Engineer: The target is a YCII-related domain-containing protein from a Chloroflexota bacterium: MTTASDPVEAETNQYIYHFAPVRDGFDPESMTPQEVAAAEHHYAYLKAATERGQVLLAGRSLDGDGPALVIIEAESADAARGFMENDPFVAEGVMRASLHPFRAALVRAAD

The starting nanobody, numbered sequentially along its chain, is: DVQLQASGGGSVQAGGSLRLSCVASQNISRFISMGWYRQVPGSQRERVALITKKGTDYAGSVEGRFTISRDNAKNSIYLQMNNLKPEDSAVYYCRAFSDGEYWGQGTQVTVSS

Modelled complex:
Amino acid sequence: MTTASDPVEAETNQYIYHFAPVRDGFDPESMTPQEVAAAEHHYAYLKAATERGQVLLAGRSLDGDGPALVIIEAESADAARGFMENDPFVAEGVMRASLHPFRAALVRAAD
Amino acid sequence: DVQLQASGGGSVQAGGSLRLSCVASQNISRFISMGWYRQVPGSQRERVALITKKGTDYAGSVEGRFTISRDNAKNSIYLQMNNLKPEDSAVYYCRAFSDGEYWGQGTQVTVSS
Repeated sequence: MTTASDPVEAETNQYIYHFAPVRDGFDPESMTPQEVAAAEHHYAYLKAATERGQVLLAGRSLDGDGPALVIIEAESADAARGFMENDPFVAEGVMRASLHPFRAALVRAAD
Repeated sequence: DVQLQASGGGSVQAGGSLRLSCVASQNISRFISMGWYRQVPGSQRERVALITKKGTDYAGSVEGRFTISRDNAKNSIYLQMNNLKPEDSAVYYCRAFSDGEYWGQGTQVTVSS
């Protein structure tokens, strides 16, 4: 069902990216000092982006098996890829990341 | 909620020593890193020393003179500062990091010629 105010183009302004470690022995509970430095830069990067509304959610699974992910708004896939590539976890070589267009189908209301 | 209380600052002559302490309000084994940072007015905070479960790291300007250590039983980290120089004068801050960051209040270190 489509209305004049509801075009059916793609076209999402939301993207998700998720991480996989570069180093085979990576352990988020026991990182090297270099990995910790990247994690600290990554936290600051995402915190600033969250404060300006560009990051909608960033988080990680706590059980060692599940994903770590970032959901962002961006004006294009190219802009989203730039944001992901500038993430210090990626830029400093600790993590690889994969980017996908995303749609937050349901979000709970704020209390 | 994590609170960090830094202490041990003061005035000392060049060549002297000071030991900074930082006490956390909870078990420090939960943090992936803790460390000491310092700041002079008008500058960004700079990392001085970092301790993780896999090791320590130091700024080049303090290597060989400063030692970071951890005592899990006291929920504390320390910074032993030896052979202090006037350029080490700054406000020193304790930091803990996990999925977020936590900062202590600063403690002033003043090294006179």

Analyst: All structures and binding changes here are computed predictions, not experimental observations.

Engineer: The first round swaps three residues in the binder's CDR3: R95→Y/G100→W/E101→F. What happens?

Analyst: Predicted affinity is about the same, so the starting design remains the template, the best so far on which each round builds. Binder position 95 trades a salt bridge with target E40 for a hydrogen bond. W100 rests against target Y43, which glycine only grazed, and F101 adds target E40 to its contact with Y43. Binder K53 loses a backbone hydrogen bond while K54 gains one. The gains and losses may simply cancel.

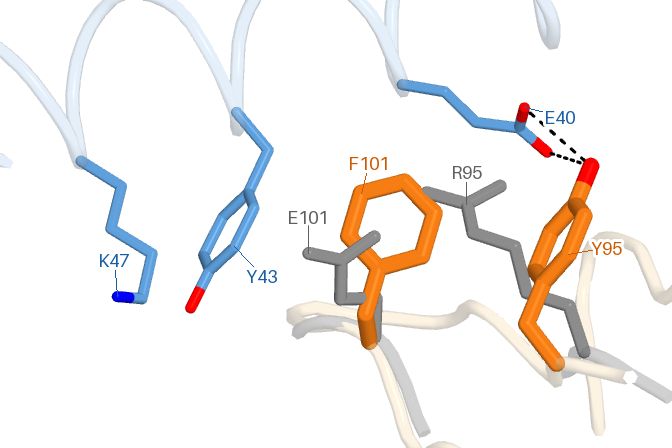
E101→F and R95→Y near target E40, Y43 and K47, with old side chains gray, new ones orange and target residues blue. In every panel, a dashed line is a polar contact in that particular model; the description keeps to bonds found in a majority of the models.

Engineer: What about L50→F/T52→K in CDR2?

Analyst: The predicted effect is negative. In the template, binder T52 lies against target V36, and L50 skims target P33, V36 and E40. The variant has no reliable modelled position, so its contacts are unknown. Two larger side chains may be hard to fit against this helix.

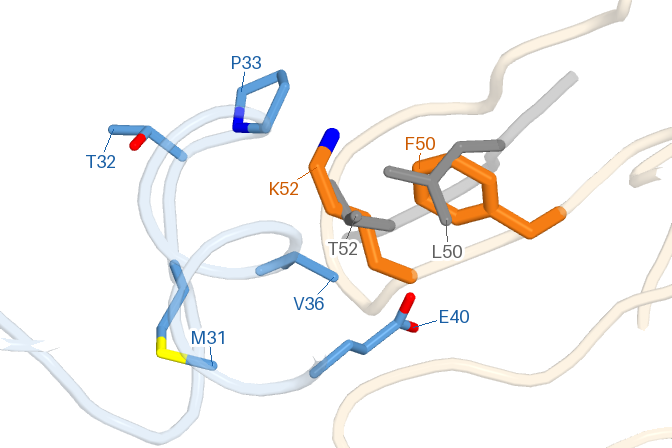
T52→K and L50→F with target M31, T32, P33, V36 and E40.

Engineer: And G55→V/D99→N?

Analyst: Predicted affinity is lower, and the binding arrangement is uncertain. Binder D99 forms a salt bridge with target R60, which neutral asparagine cannot reproduce. Binder G55 hardly reaches target P33, but valine there might strain the CDR2 turn. Either could be responsible.

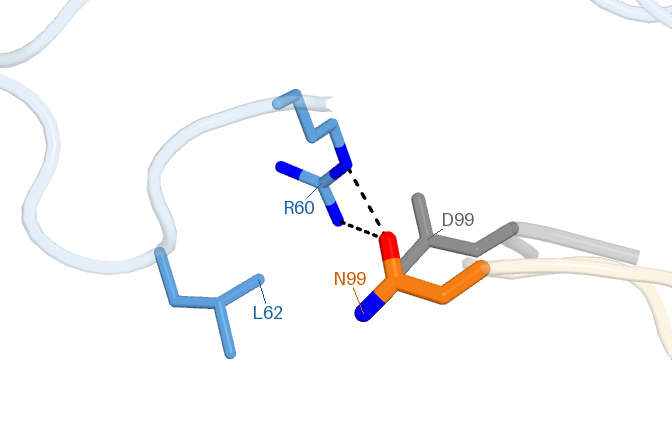
D99→N beside target R60 and L62.

Engineer: How does I32→M/E101→Y fare, with one swap in CDR1 and one in CDR3?

Analyst: Predicted affinity is much higher, and this becomes the template. Binder M32 keeps isoleucine's contact with target M31 and also reaches target R60. Y101 still lies against target Y43, but now touches and hydrogen-bonds to target E40 too. Removing a negative charge near that glutamate plausibly helps. Elsewhere, binder T52 picks up target P33, and binder K54 no longer sits close to the like charge of target R23. The two swaps' contributions cannot be separated.

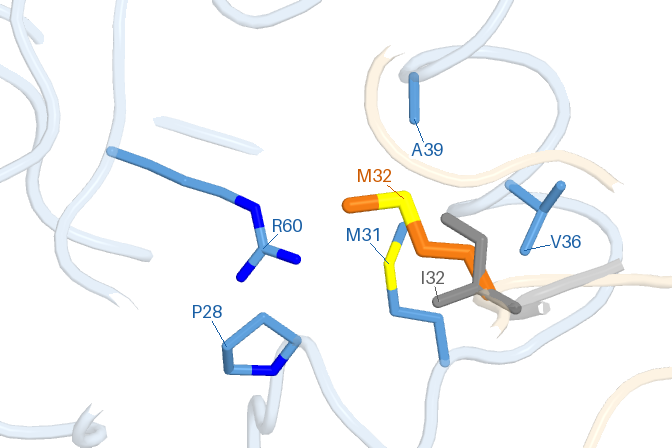
I32→M among target P28, M31, V36, A39 and R60.

Engineer: With that template, what does S33→F/K53→T do?

Analyst: It has a strongly negative predicted effect, with no dependable complex to inspect. Binder S33 sits against target V36, where a phenyl ring may not fit. Binder K53 lies along target E29 and S30 and hydrogen-bonds to the E29 backbone, which the shorter threonine might fail to do.

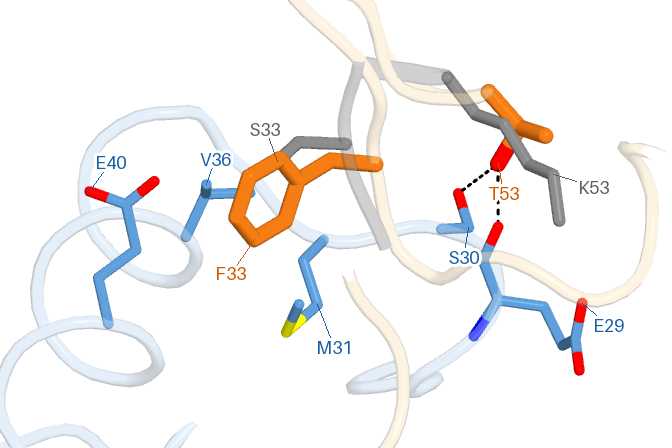
K53→T and S33→F with target E29, S30, M31, V36 and E40.

Engineer: Suppose the swaps are S33→G/Y101→L.

Analyst: Predicted affinity is higher, making this the new template. The swapped residues actually touch less: G33 only brushes target V36, and L101 keeps target Y43 but gives up E40. Their neighbors gain, however. Binder Y37, in the framework, hydrogen-bonds to target E40, binder L50 meets target V36, and binder T52 meets target T32. Removing the serine side chain may let the helix settle closer, though the leucine could also contribute.

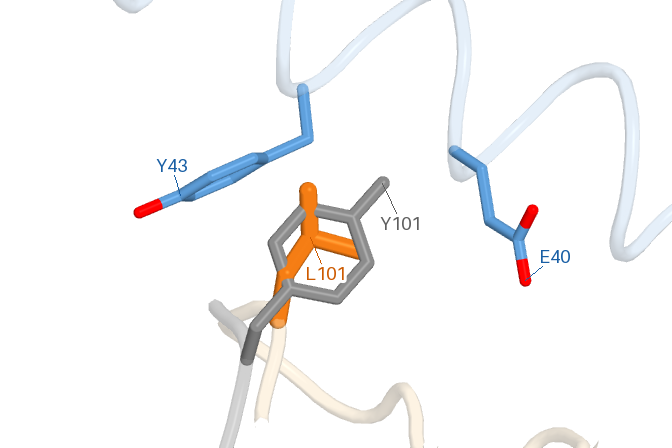
Y101→L next to target E40 and Y43.

Engineer: What comes of L50→F/F97→L?

Analyst: Much lower predicted affinity, and no trustworthy placement. Binder L50 now nestles against target P33 and V36, so a ring could crowd them. In CDR3, binder F97 covers target A39, E40 and Y43, and leucine offers less surface with no aromatic face for that tyrosine.

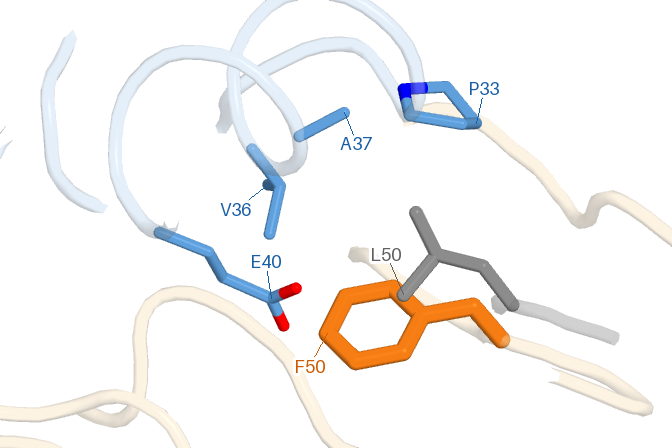
L50→F facing target P33, V36, A37 and E40.

Engineer: Next is T52→D/K54→H/F97→R.

Analyst: The predicted effect is very negative, and the geometry is unresolved. Binder T52 hydrogen-bonds to the backbone of target M31 while touching T32, P33 and V36. Binder K54 runs along the target's S30 to T32 loop, and F97 covers the helix. Charges at 52 and 97 could be costly to bury, but the histidine's part is unknown.

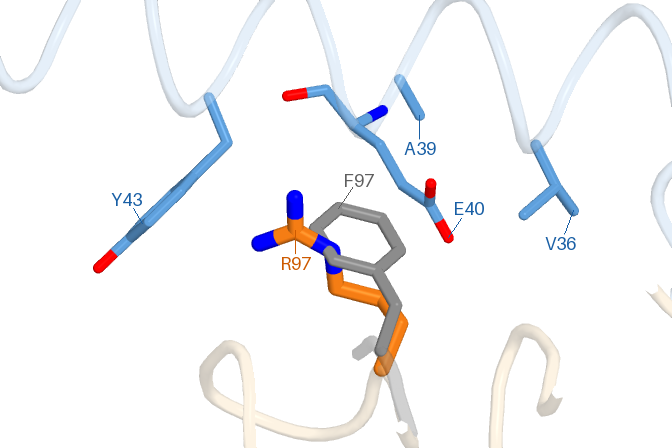
F97→R laid onto the template's pose, with target V36, A39, E40 and Y43.

Engineer: How about M32→F/T52→V/L101→E?

Analyst: Predicted affinity comes out lower. Binder F32 keeps target M31 and adds R60. V52 is about threonine's size and retains target P33 and V36, but it has no hydroxyl, and both the M31 backbone hydrogen bond and the T32 contact disappear. E101 still touches target Y43 but brings a negative charge back near target E40. I suspect the missing bond or the restored charge.

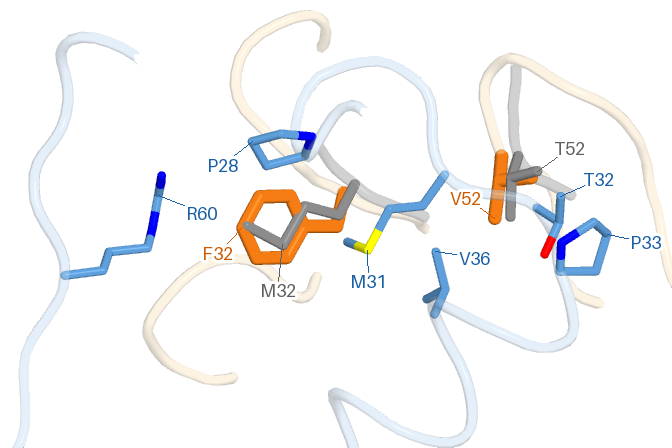
T52→V and M32→F with target P28, M31, T32, P33, V36 and R60.

Engineer: Where does T52→L/T56→L/D99→W land?

Analyst: Far lower in predicted affinity, with no credible docked arrangement. Leucine cannot supply binder T52's side-chain hydrogen bonding, and tryptophan cannot replace binder D99's salt bridge to target R60. Binder T56 only skims target P33, so the other two swaps seem likelier causes.

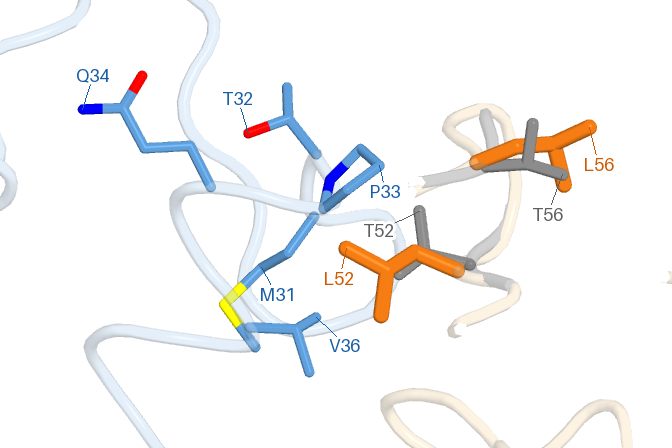
T52→L and T56→L laid onto the template's pose, with target M31, T32, P33, Q34 and V36.

Engineer: What is the prediction for L50→R/G55→S?

Analyst: A large negative predicted effect, and the complex cannot be placed with confidence. Arginine puts a long, charged side chain where binder L50 meets the nonpolar target P33 and V36, which looks like a mismatch. Binder G55 has little contact to lose, though its backbone freedom may matter.

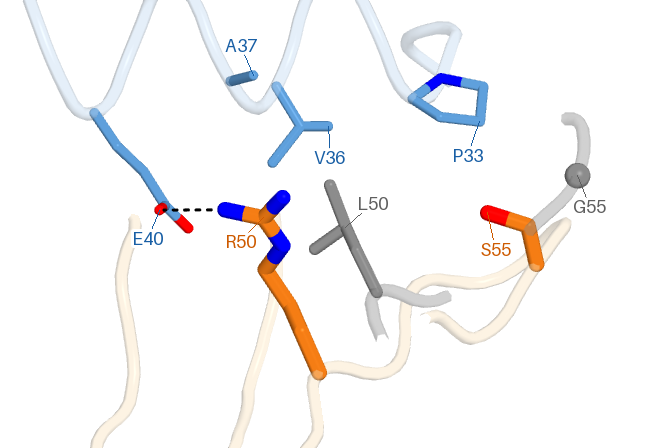
L50→R and G55→S near target P33, V36, A37 and E40.

Engineer: And L50→Y/F97→R?

Analyst: Predicted affinity is again much lower, without a reliable structure. Tyrosine may overfill the space between binder position 50 and target P33 and V36. Arginine at 97 could in principle pair with target E40, but it sacrifices the ring lying across target A39, E40 and Y43.

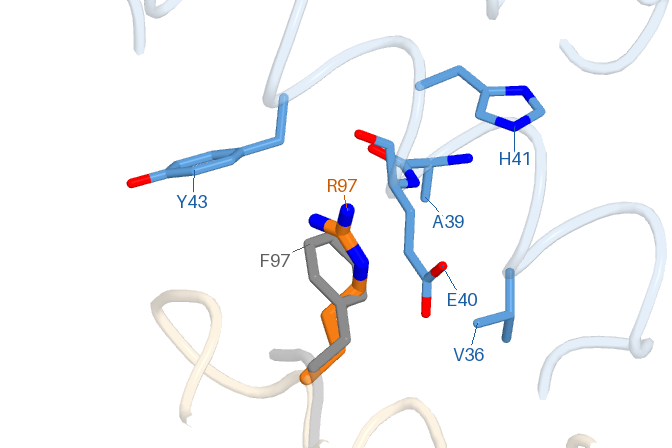
F97→R laid onto the template's pose, beside target V36, A39, E40, H41 and Y43.

Engineer: What does G33→F/D99→I give?

Analyst: The predicted effect is strongly negative, and how the variant would sit is unclear. Phenylalanine adds bulk beside target V36, where the binder currently has no side chain, and isoleucine removes the charge that pairs with target R60. Both echo earlier losses, though neither is tested alone.

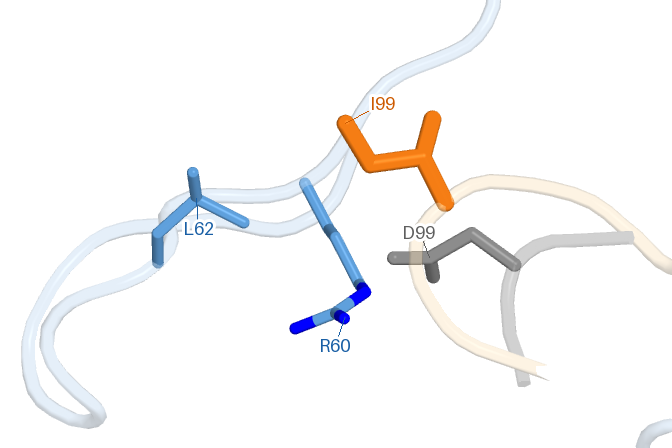
D99→I near target R60 and L62.

Engineer: Take L50→P/T56→L, both in CDR2.

Analyst: Predicted affinity is far lower. Binder P50 loses leucine's hold on target P33 and V36, while L56 grazes P33 just as threonine did. Binder D57 gains contact with that proline, but more distant interactions vanish: binder Y37's hydrogen bond to target E40, D99's salt bridge to target R60, and L101's contact with target Y43. Proline may distort its strand and shift the whole binding face.

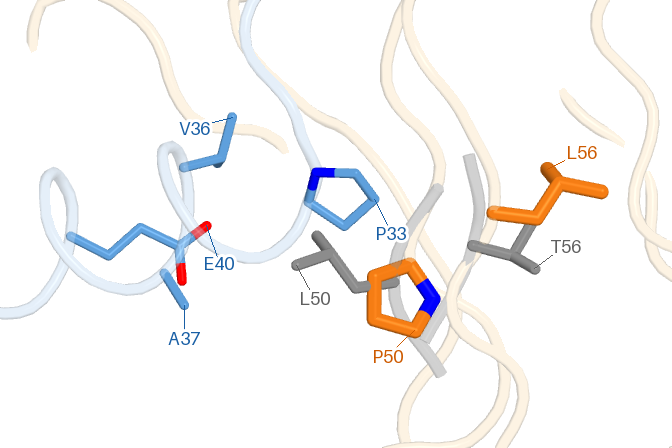
L50→P and T56→L with target P33, V36, A37 and E40.

Engineer: What about M32→Y/K54→L?

Analyst: Predicted affinity is essentially unchanged, so the template stays. Binder Y32 keeps target M31, adds P28 and hydrogen-bonds to R60, yet those extra contacts bring no evident benefit. L54 lies along target S30, M31 and T32 as lysine did, suggesting that this contact needs a hydrocarbon surface more than a charge.

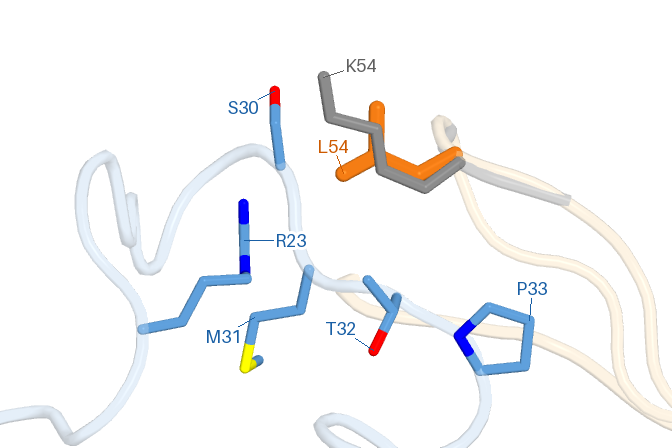
K54→L near target R23, S30, M31, T32 and P33.

Engineer: How does K54→L/R95→G/L101→Y compare?

Analyst: The predicted effect is positive, and this variant takes over as the template. Binder L54 preserves the loop contacts, with no positive charge to oppose target R23. G95 gives up arginine's salt bridge to target E40, but Y101 hydrogen-bonds to that glutamate and lies against both it and target Y43. Binder D99 also fits more closely against target R60. With binder R47 still pairing with E40, a second arginine may be dispensable, and its removal might make room for the tyrosine.

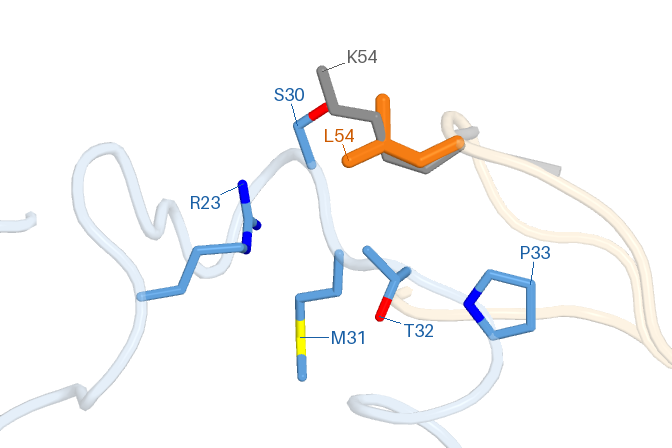
K54→L alongside target R23, S30, M31, T32 and P33.

Engineer: From there, what does T52→F/L54→V do?

Analyst: It leaves predicted affinity much lower. Binder F52 still touches target P33 and V36 but loses T32 and the M31 backbone hydrogen bond. The shorter V54 reaches only target S30. Binder K53 gains a salt bridge to target E29 and binder M32 meets target V36, but binder Y37 and R47 both lose their bonds to target E40, and binder L50 leaves target P33. The ring may be wedging the surfaces apart.

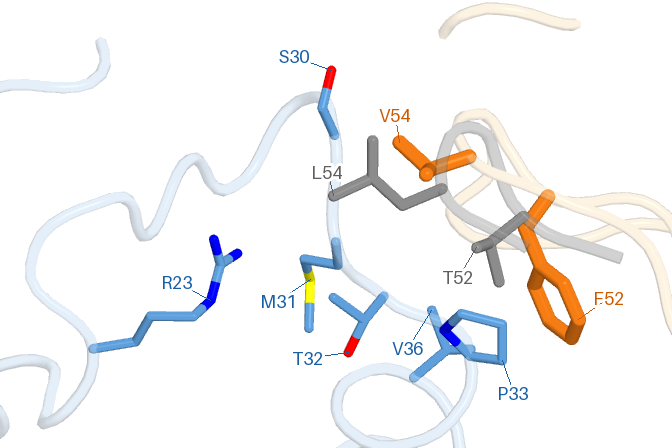
T52→F and L54→V with target R23, S30, M31, T32, P33 and V36.

Engineer: Which design is best overall?

Analyst: The template carrying I32→M/S33→G/K54→L/R95→G/E101→Y. Its predicted affinity is much higher than the starting design's, and its interface is confidently modelled.

Its sequence is: DVQLQASGGGSVQAGGSLRLSCVASQNISRFMGMGWYRQVPGSQRERVALITKLGTDYAGSVEGRFTISRDNAKNSIYLQMNNLKPEDSAVYYCGAFSDGYYWGQGTQVTVSS

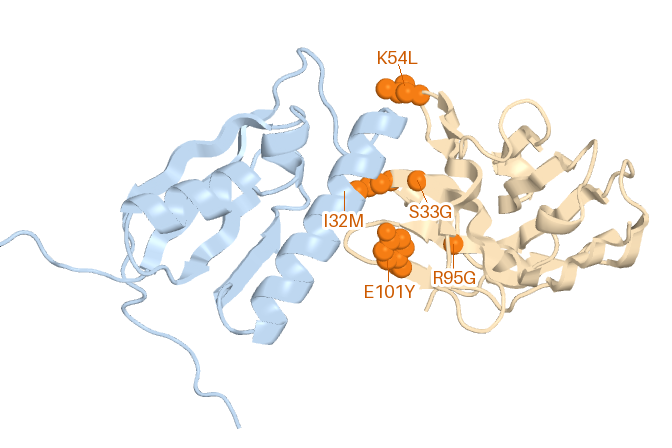
The whole final complex, with the target pale blue, the binder pale orange and side chains that differ from the start as orange spheres.

Engineer: So what does this target want from a binder?

Analyst: Since swaps always come in groups, the preferences are inferences. On the target's helix, the predictions favor close-fitting, modest side chains: binder L50 and T52 against P33 and V36, with glycine at 33 leaving room. T52 also hydrogen-bonds to the target's M31 backbone. Farther along, they favor an aromatic F97 over target A39, E40 and Y43. Position 101 should cover Y43, with tyrosine or leucine depending on its neighbors.

Target E40 is served by a salt bridge from binder R47 and hydrogen bonds from binder Y37 and Y101, while target R60 calls for the acidic binder D99. Along the target's E29 to T32 loop, the predictions favor binder K53 bonding to the backbone, a side chain as long as leucine at 54, and methionine at 32, where tyrosine also seems tolerated.

They argue against bulk at binder positions 33, 50 and 52, proline at 50, charge at 50, 52 or 97, an acid at 101, and losing either the hydroxyl at 52 or the negative charge at 99.